The target, a BRO1 domain-containing protein from Mesangiospermae (possibly a single domain of it): MAIDSTKATLVVKCRLACEMVKCWQQAQDNIMNLPLDNGWGEKHCLFVKWKYVEAKAATYYYHGLILDEGNTEKSHGMVVVALQAANEYFKESKKLCEAFNVASPLSRLSFSFPLTHFYVVICSQKTRF

The starting binder, a nanobody: QWQLVESGGGLVQAGGSLRLSCTASGFTISDAPTGWYRQTAGNEREWVALIVGSSGLYYADSVKGRFTISRDNAKNTVYLQMNSLKPEDTAVYYCTAEGIDDEYYTFGAYWGQGTPVTVSS

Predicted complex (target, then binder):
Amino acid sequence: MAIDSTKATLVVKCRLACEMVKCWQQAQDNIMNLPLDNGWGEKHCLFVKWKYVEAKAATYYYHGLILDEGNTEKSHGMVVVALQAANEYFKESKKLCEAFNVASPLSRLSFSFPLTHFYVVICSQKTRF
Amino acid sequence: QWQLVESGGGLVQAGGSLRLSCTASGFTISDAPTGWYRQTAGNEREWVALIVGSSGLYYADSVKGRFTISRDNAKNTVYLQMNSLKPEDTAVYYCTAEGIDDEYYTFGAYWGQGTPVTVSS
Repeated sequence: MAIDSTKATLVVKCRLACEMVKCWQQAQDNIMNLPLDNGWGEKHCLFVKWKYVEAKAATYYYHGLILDEGNTEKSHGMVVVALQAANEYFKESKKLCEAFNVASPLSRLSFSFPLTHFYVVICSQKTRF
Repeated sequence: QWQLVESGGGLVQAGGSLRLSCTASGFTISDAPTGWYRQTAGNEREWVALIVGSSGLYYADSVKGRFTISRDNAKNTVYLQMNSLKPEDTAVYYCTAEGIDDEYYTFGAYWGQGTPVTVSS
């Protein structure tokens, strides 16, 4: 039997991670509608995909920990599956991070500050329903 | 709503092969970790194989080298190719997917109805 306070914390973390997945999915949908004109479109898509996959990794990780707190022989295989999924999404997020770092608008990249602010605003607006 | 439909089970002699199929509706199968479990009479369901993301393939030790999981995204279908079958592989095989429920922002596990596989000695 899981410790109630520990399990409650994990449940909250998992729900927040699920909300972040939805937020990044919406950000991905929104970026497809923007007129990006100098190679920033690729960098935008990579950044949003990276964060989406990172959030998915977190959801499966906390889900696996919640299942492990209820540890029975019935749930043991499910814990393994959840943590393997989390690990795979984490590895994918690292590959996307590397792809983002090497992608650039050629010769005109001076600063990515406006892109970071843009993503923060989009996510903040969706989470503030 | 999410649905998974398995097919391809049956009776086969030891050493033989079967290919199981699992077609999803209501969601894009590549967006969720999907895989296979099996259950023998009187026992708990046992994990068999998992496909995650673009290239994540995982197998239970008891089936490594004999079973192969794959996915056809155009058909929204996951496959389990089972080779060198043994009587111990006799079970009901279930397709499963895990995902975030849009309505409740919580996890849900979805299961097919199961497809029986019998491996005769």

The site was a largely helical surface of the target. Tyr60, His63, Met78, Val81 and Ala85 formed its mostly uncharged middle, flanked by Arg15, Cys18, Glu19 and Lys22 on one side and Glu88 and Tyr89 on the other. The nanobody's CDR3 loop reached from the middle toward target Lys22, CDR2 lay over target Glu88, and CDR1 touched target Lys56 and Tyr60.

All structures here were computed, and effects on binding were predicted by evaluating them, not measured. Each variant was made from and compared with the working design, the best one up to that point. Numbering is sequential along each chain and follows no antibody scheme.

## Variant 1

The edits p.Gly56Asp and p.Tyr105Phe together had a strongly negative predicted effect. Binder Gly56 had grazed target Glu88, and binder Tyr105 had rested against target Lys22. The variant could not be placed reliably, so its contacts were unknown. Repulsion between the new aspartate and Glu88 was plausible, but neither edit was tested alone.

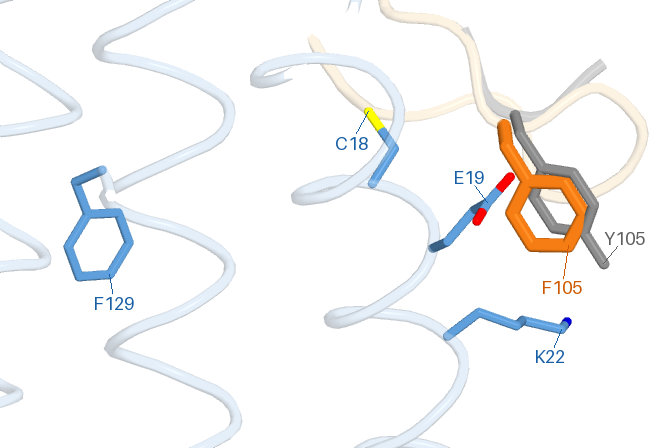
The edit p.Tyr105Phe, with the old side chain gray, the new one orange, and target Cys18, Glu19, Lys22 and Phe129 blue. The close-ups each come from a single predicted structure, whose polar contacts are dashed; the discussion ignores those that don't recur across predictions.

## Variant 2

For p.Glu98Tyr with p.Glu103Asp, both in CDR3, the predicted effect was neutral. Tyrosine kept the backbone hydrogen bond to target Tyr60 and added packing against target Met78 and Val81, while binder Trp47 lost Val81. Neither acid at position 103 touched the target consistently. The working design stayed unchanged.

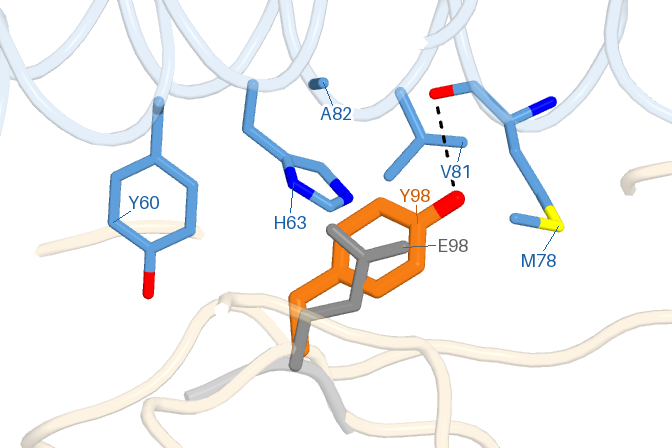
The edit p.Glu98Tyr among target Tyr60, His63, Met78, Val81 and Ala82.

## Variant 3

Made alone, p.Glu98Tyr was also neutral in its predicted effect and was not kept. The ring lay against target Tyr60, His63, Met78, Val81 and Ala82, and the residue hydrogen-bonded to His63. Binder Trp47 again lost target Val81. The contacts did not explain why such extensive packing brought no benefit.

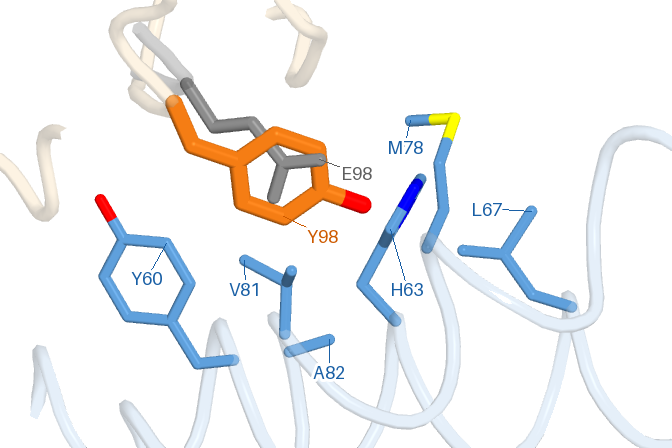
The edit p.Glu98Tyr beside target Tyr60, His63, Leu67, Met78, Val81 and Ala82.

## Variant 4

The CDR2 edit p.Val52Ala had a negative predicted effect. Valine had nestled against target Ala85, Glu88 and Tyr89, whereas the alanine variant yielded no dependable pose. Trimming the branched side chain to a methyl group probably removed useful nonpolar contact with that helix.

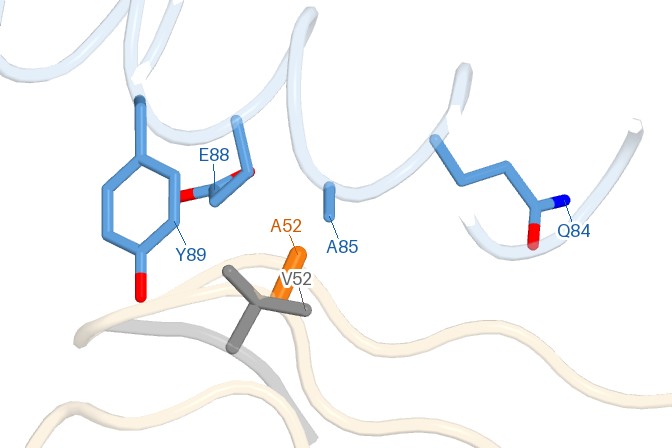
The edit p.Val52Ala, overlaid on the working design's pose, with target Gln84, Ala85, Glu88 and Tyr89.

## Variant 5

Combining p.Leu50Gln and p.Val52Phe gave a negative predicted effect. Glutamine touched target Val81 as leucine had, while phenylalanine kept target Glu88 and Tyr89 but lost Ala85. Binder Pro33 also parted from target Tyr89, and binder Phe107 from target Cys14 and Cys18. The ring may have displaced the binder, or the polar amide may have suited Val81 poorly.

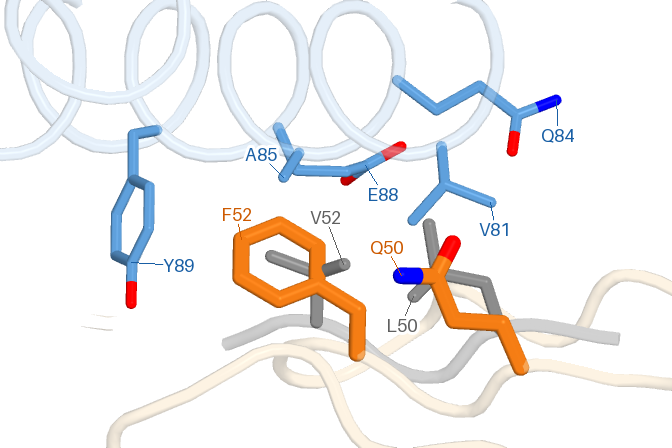
The edits p.Val52Phe and p.Leu50Gln facing target Val81, Gln84, Ala85, Glu88 and Tyr89.

## Variant 6

With p.Ile100Glu and p.Ala109Phe in CDR3, the predicted effect was strongly positive. Isoleucine had packed against target Cys18, Val21 and Thr59; glutamate instead formed salt bridges with target Arg15 and Lys22. Alanine had made no lasting contact, but phenylalanine reached target His63, Met78 and Val81. Binder Glu98 also gained a hydrogen bond to target His63, although binder Tyr105 left target Lys22.

One edit thus offered an acid to a basic patch, and the other covered a nonpolar patch with a ring. Their shares of the gain could not be separated here, and both entered the working design.

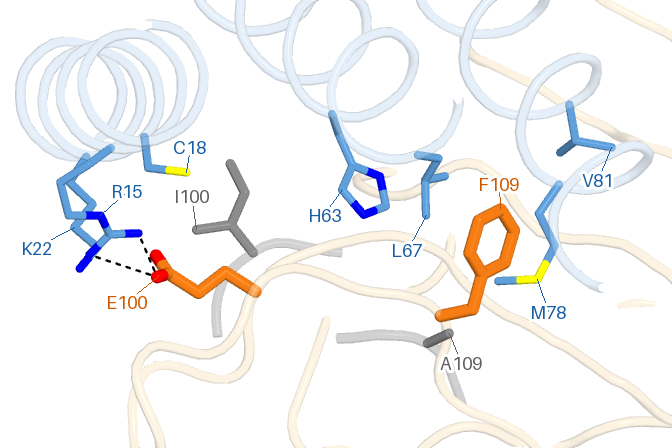
The edits p.Ile100Glu and p.Ala109Phe with target Arg15, Lys22, His63, Met78 and Val81.

## Variant 7

The pair p.Phe107Pro and p.Phe109Ala produced a large negative predicted effect. Binder Phe107 had covered target Cys18, Thr59, Tyr60 and His63, and binder Phe109 had continued that cover to target Met78 and Val81. No trustworthy pose emerged, perhaps because removing both rings left CDR3 too little surface for packing.

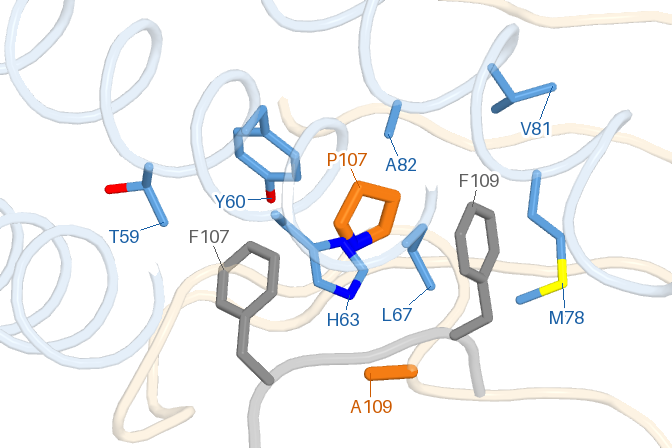
The edits p.Phe107Pro and p.Phe109Ala, overlaid on the working design's pose, with target Thr59, Tyr60, His63, Met78 and Val81.

## Variant 8

When p.Glu98Tyr was applied to the updated working design, its predicted effect was positive. Glutamate already packed against target Tyr60, His63 and Ala82, with hydrogen bonds to Tyr60 and His63. Tyrosine preserved these and added target Val81. Binder Trp47 took over target Gln84 from binder Leu50, and binder Phe109 lost target His63.

The edit was carried forward. Having been neutral earlier, it evidently depended on its surroundings, possibly because binder Glu100 and Phe109 had changed how the loop sat.

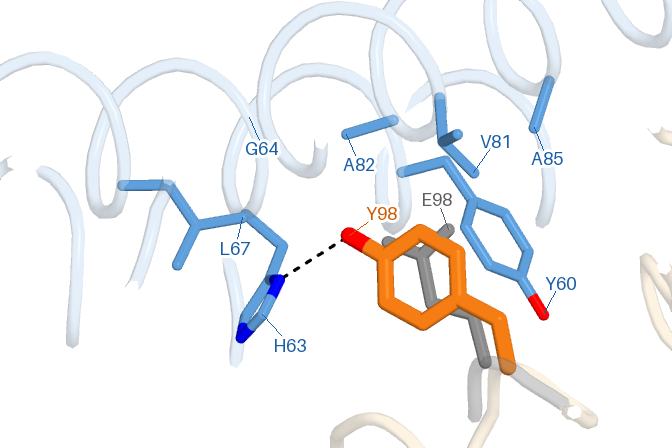
The edit p.Glu98Tyr near target Tyr60, His63, Gly64, Val81 and Ala82.

## Variant 9

The predicted effect of p.Glu100Pro was negative. The salt bridges to target Arg15 and Lys22 gave way to glancing contact with target Cys18 and Tyr60, and binder Tyr98 lost target Val81. This suggested that the charge pairing mattered, although proline could also have constrained the loop unfavorably.

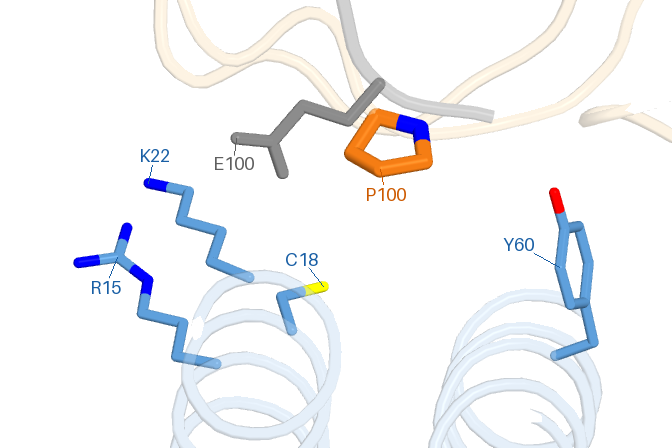
The edit p.Glu100Pro with target Arg15, Cys18, Lys22 and Tyr60.

## Variant 10

In CDR2, p.Ser55Gly and p.Tyr58Met had a neutral predicted effect and were set aside. Glycine gave up serine's faint contact with target Glu88. Methionine lost tyrosine's hydrogen bond to Glu88 but extended the packing from target Gln84 and Glu88 to Val81 and Ala85. That may have offset losses nearby, including the backbone hydrogen bond from binder Gly56 to Glu88.

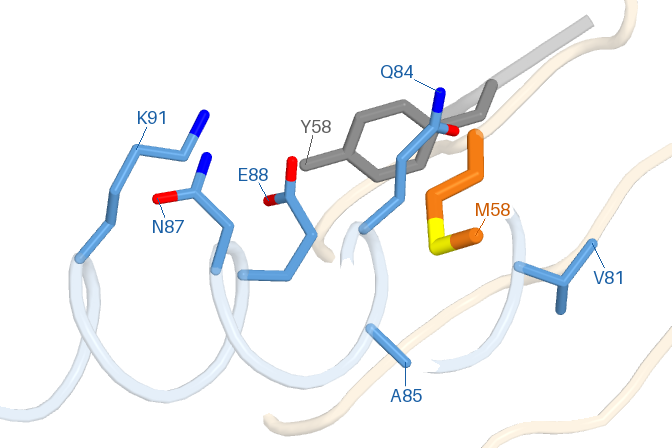
The edit p.Tyr58Met alongside target Val81, Gln84, Ala85 and Glu88.

## Variant 11

Together, p.Glu100Tyr and p.Phe109Ala were strongly negative in predicted effect. Tyrosine leaned on target Cys18 in place of the salt bridges to target Arg15 and Lys22, while alanine retained target Met78 but fell short of Val81. Charge pairing and nonpolar cover diminished at once, so either or both could have been responsible.

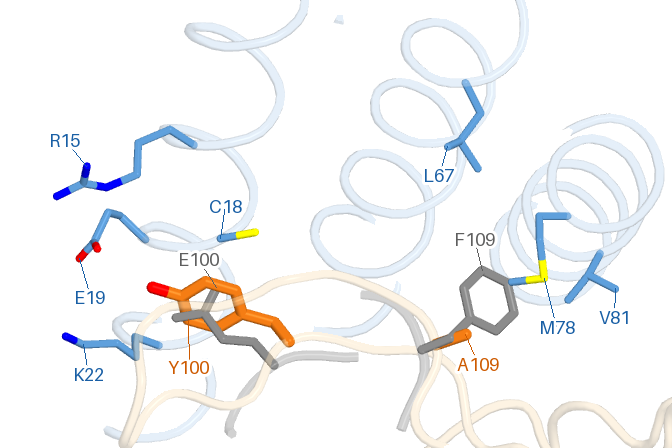
The edits p.Glu100Tyr and p.Phe109Ala with target Arg15, Cys18, Lys22, Met78 and Val81.

## Variant 12

For p.Val52Glu, the predicted effect was large and negative. Valine's snug position against target Ala85, Glu88 and Tyr89 could not be compared with glutamate's, since the variant's pose was uncertain. A carboxylate there would probably have had to shed water while sitting beside the like charge of Glu88.

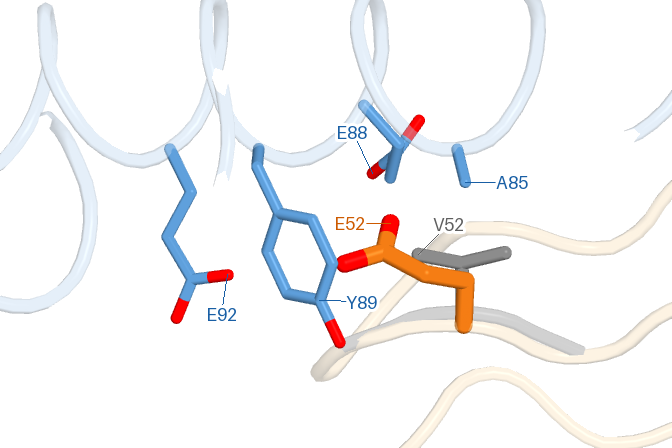
The edit p.Val52Glu, overlaid on the working design's pose, with target Ala85, Glu88, Tyr89 and Glu92.

## Variant 13

The edits p.Ser55Val and p.Tyr98Gln led to a negative predicted effect. Valine, like serine, only brushed target Glu88. Glutamine held on to target Tyr60 but lost the packing against target His63, Val81 and Ala82, along with the hydrogen bond to His63. The missing tyrosine seemed the likelier cause, though the pairing left this unproven.

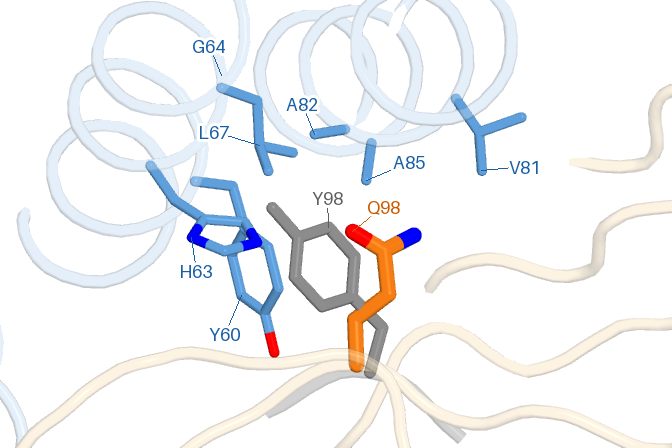
The edit p.Tyr98Gln among target Tyr60, His63, Val81 and Ala82.

## Variant 14

Enlarging a CDR3 ring through p.Phe107Trp had a negative predicted effect. Tryptophan met the same target residues as phenylalanine: Cys18, Thr59, Tyr60 and His63. The losses lay elsewhere, as binder Trp47, Gly56 and Tyr98 gave up contacts with target Gln84, Glu88 and Val81, respectively. Accommodating the bulkier ring may have shifted the rest of the interface.

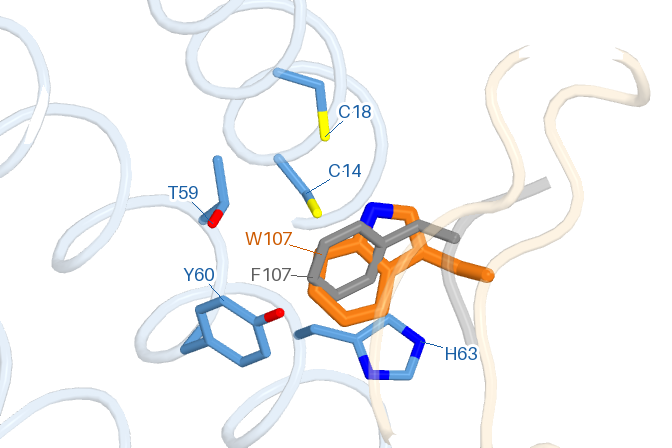
The edit p.Phe107Trp against target Cys14, Cys18, Thr59, Tyr60 and His63.

## Variant 15

The combination of p.Tyr105Arg and p.Phe107Leu was predicted to be neutral and was not adopted. Binder Tyr105 had by now packed against target Arg15 and hydrogen-bonded to target Glu19. Arginine formed a salt bridge with Glu19 but approached the positive charges of target Arg15 and Lys22, which may have cancelled the benefit. Leucine lost target Tyr60 yet kept Cys18, Thr59 and His63, suggesting that position 107 did not strictly need a ring.

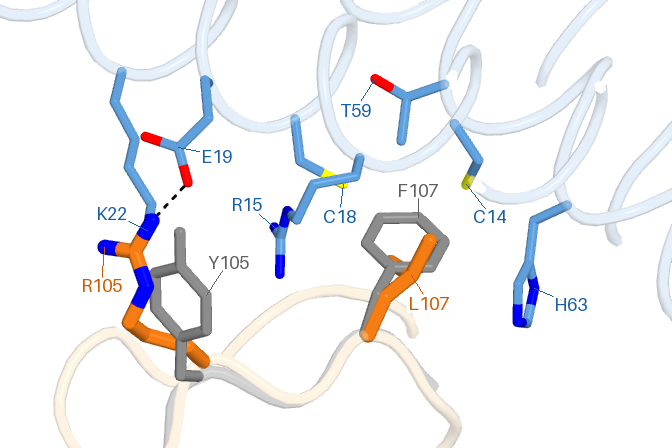
The edits p.Phe107Leu and p.Tyr105Arg with target Arg15, Cys18, Glu19, Lys22, Thr59 and His63.

## Variant 16

With p.Gly53Leu in CDR2, the predicted effect was neutral, and glycine stayed. Leucine turned marginal contact with target Tyr89 and Glu92 into packing against both and against target Glu88. Binder Gly56, however, lost its backbone hydrogen bond to Glu88, perhaps making the exchange an even one.

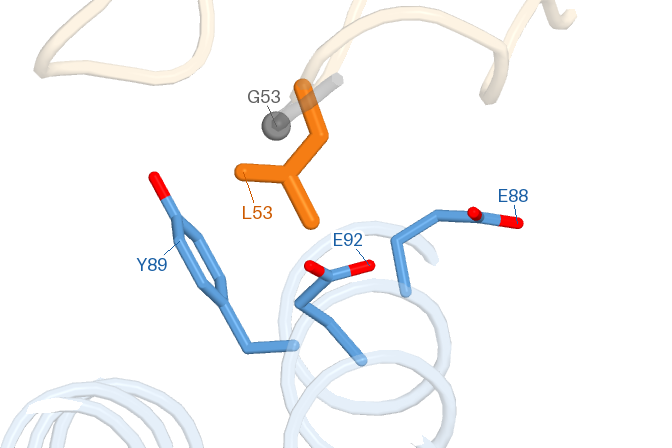
The edit p.Gly53Leu beside target Glu88, Tyr89 and Glu92.

## Variant 17

On its own, p.Phe107Pro had a negative predicted effect. Proline kept target Thr59, Tyr60 and His63 and added a backbone hydrogen bond to His63, but lost target Cys18. Binder Glu100 also lost its salt bridges, suggesting a reshaped loop. The penalty was smaller than in variant 7, which hinted that binder Phe109 mattered too, although position 98 also differed.

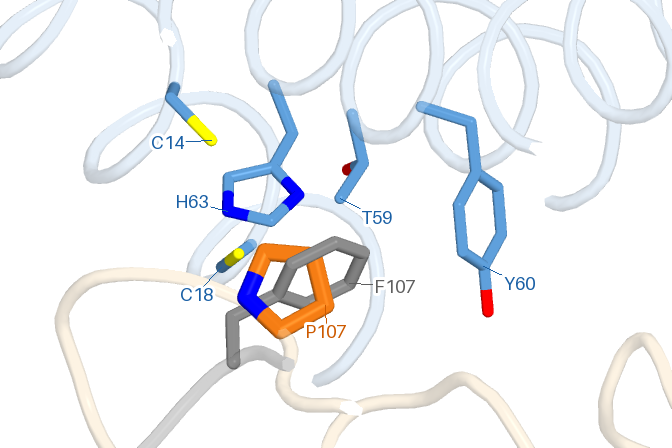
The edit p.Phe107Pro near target Cys14, Cys18, Thr59, Tyr60 and His63.

## The final design

The best design overall was variant 8, which carried p.Glu98Tyr, p.Ile100Glu and p.Ala109Phe. Relative to the start, their combined predicted effect was strongly positive.

Its sequence: QWQLVESGGGLVQAGGSLRLSCTASGFTISDAPTGWYRQTAGNEREWVALIVGSSGLYYADSVKGRFTISRDNAKNTVYLQMNSLKPEDTAVYYCTAYGEDDEYYTFGFYWGQGTPVTVSS

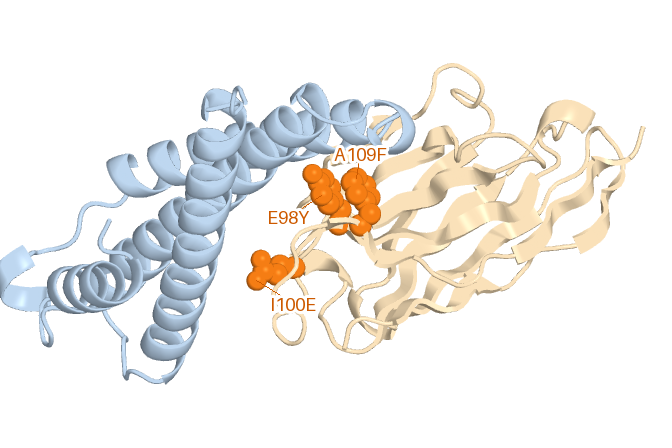
The whole final complex, with the target pale blue, the binder pale orange, and side chains that differ from the start as orange spheres.

## What the predictions favored

In CDR3, the predictions favored nonpolar cover over the middle of the site and complementary charge at its flank. That meant tyrosine at 98 against target Tyr60 and His63, phenylalanine at 109 over target Met78 and Val81, and glutamate at 100 paired with target Arg15 and Lys22. The tyrosine helped only once the other two were present. Position 107 suited phenylalanine, with leucine tolerated alongside binder Arg105.

In CDR2, valine at 52 fared better than every alternative tried, pointing to a compact, branched, nonpolar side chain, while binder Gly56 and Tyr58 hydrogen-bonded to target Glu88. Binder Asp31 and Pro33 in CDR1 and framework residues Tyr37, Trp47 and Trp111 completed the modelled interface but were never varied.

The predictions argued against proline at 100 or 107, tryptophan at 107, alanine at 52, and acids near target Glu88, clearly at 52 and possibly at 56. Extra local packing was not enough by itself, and it often came with contacts lost elsewhere.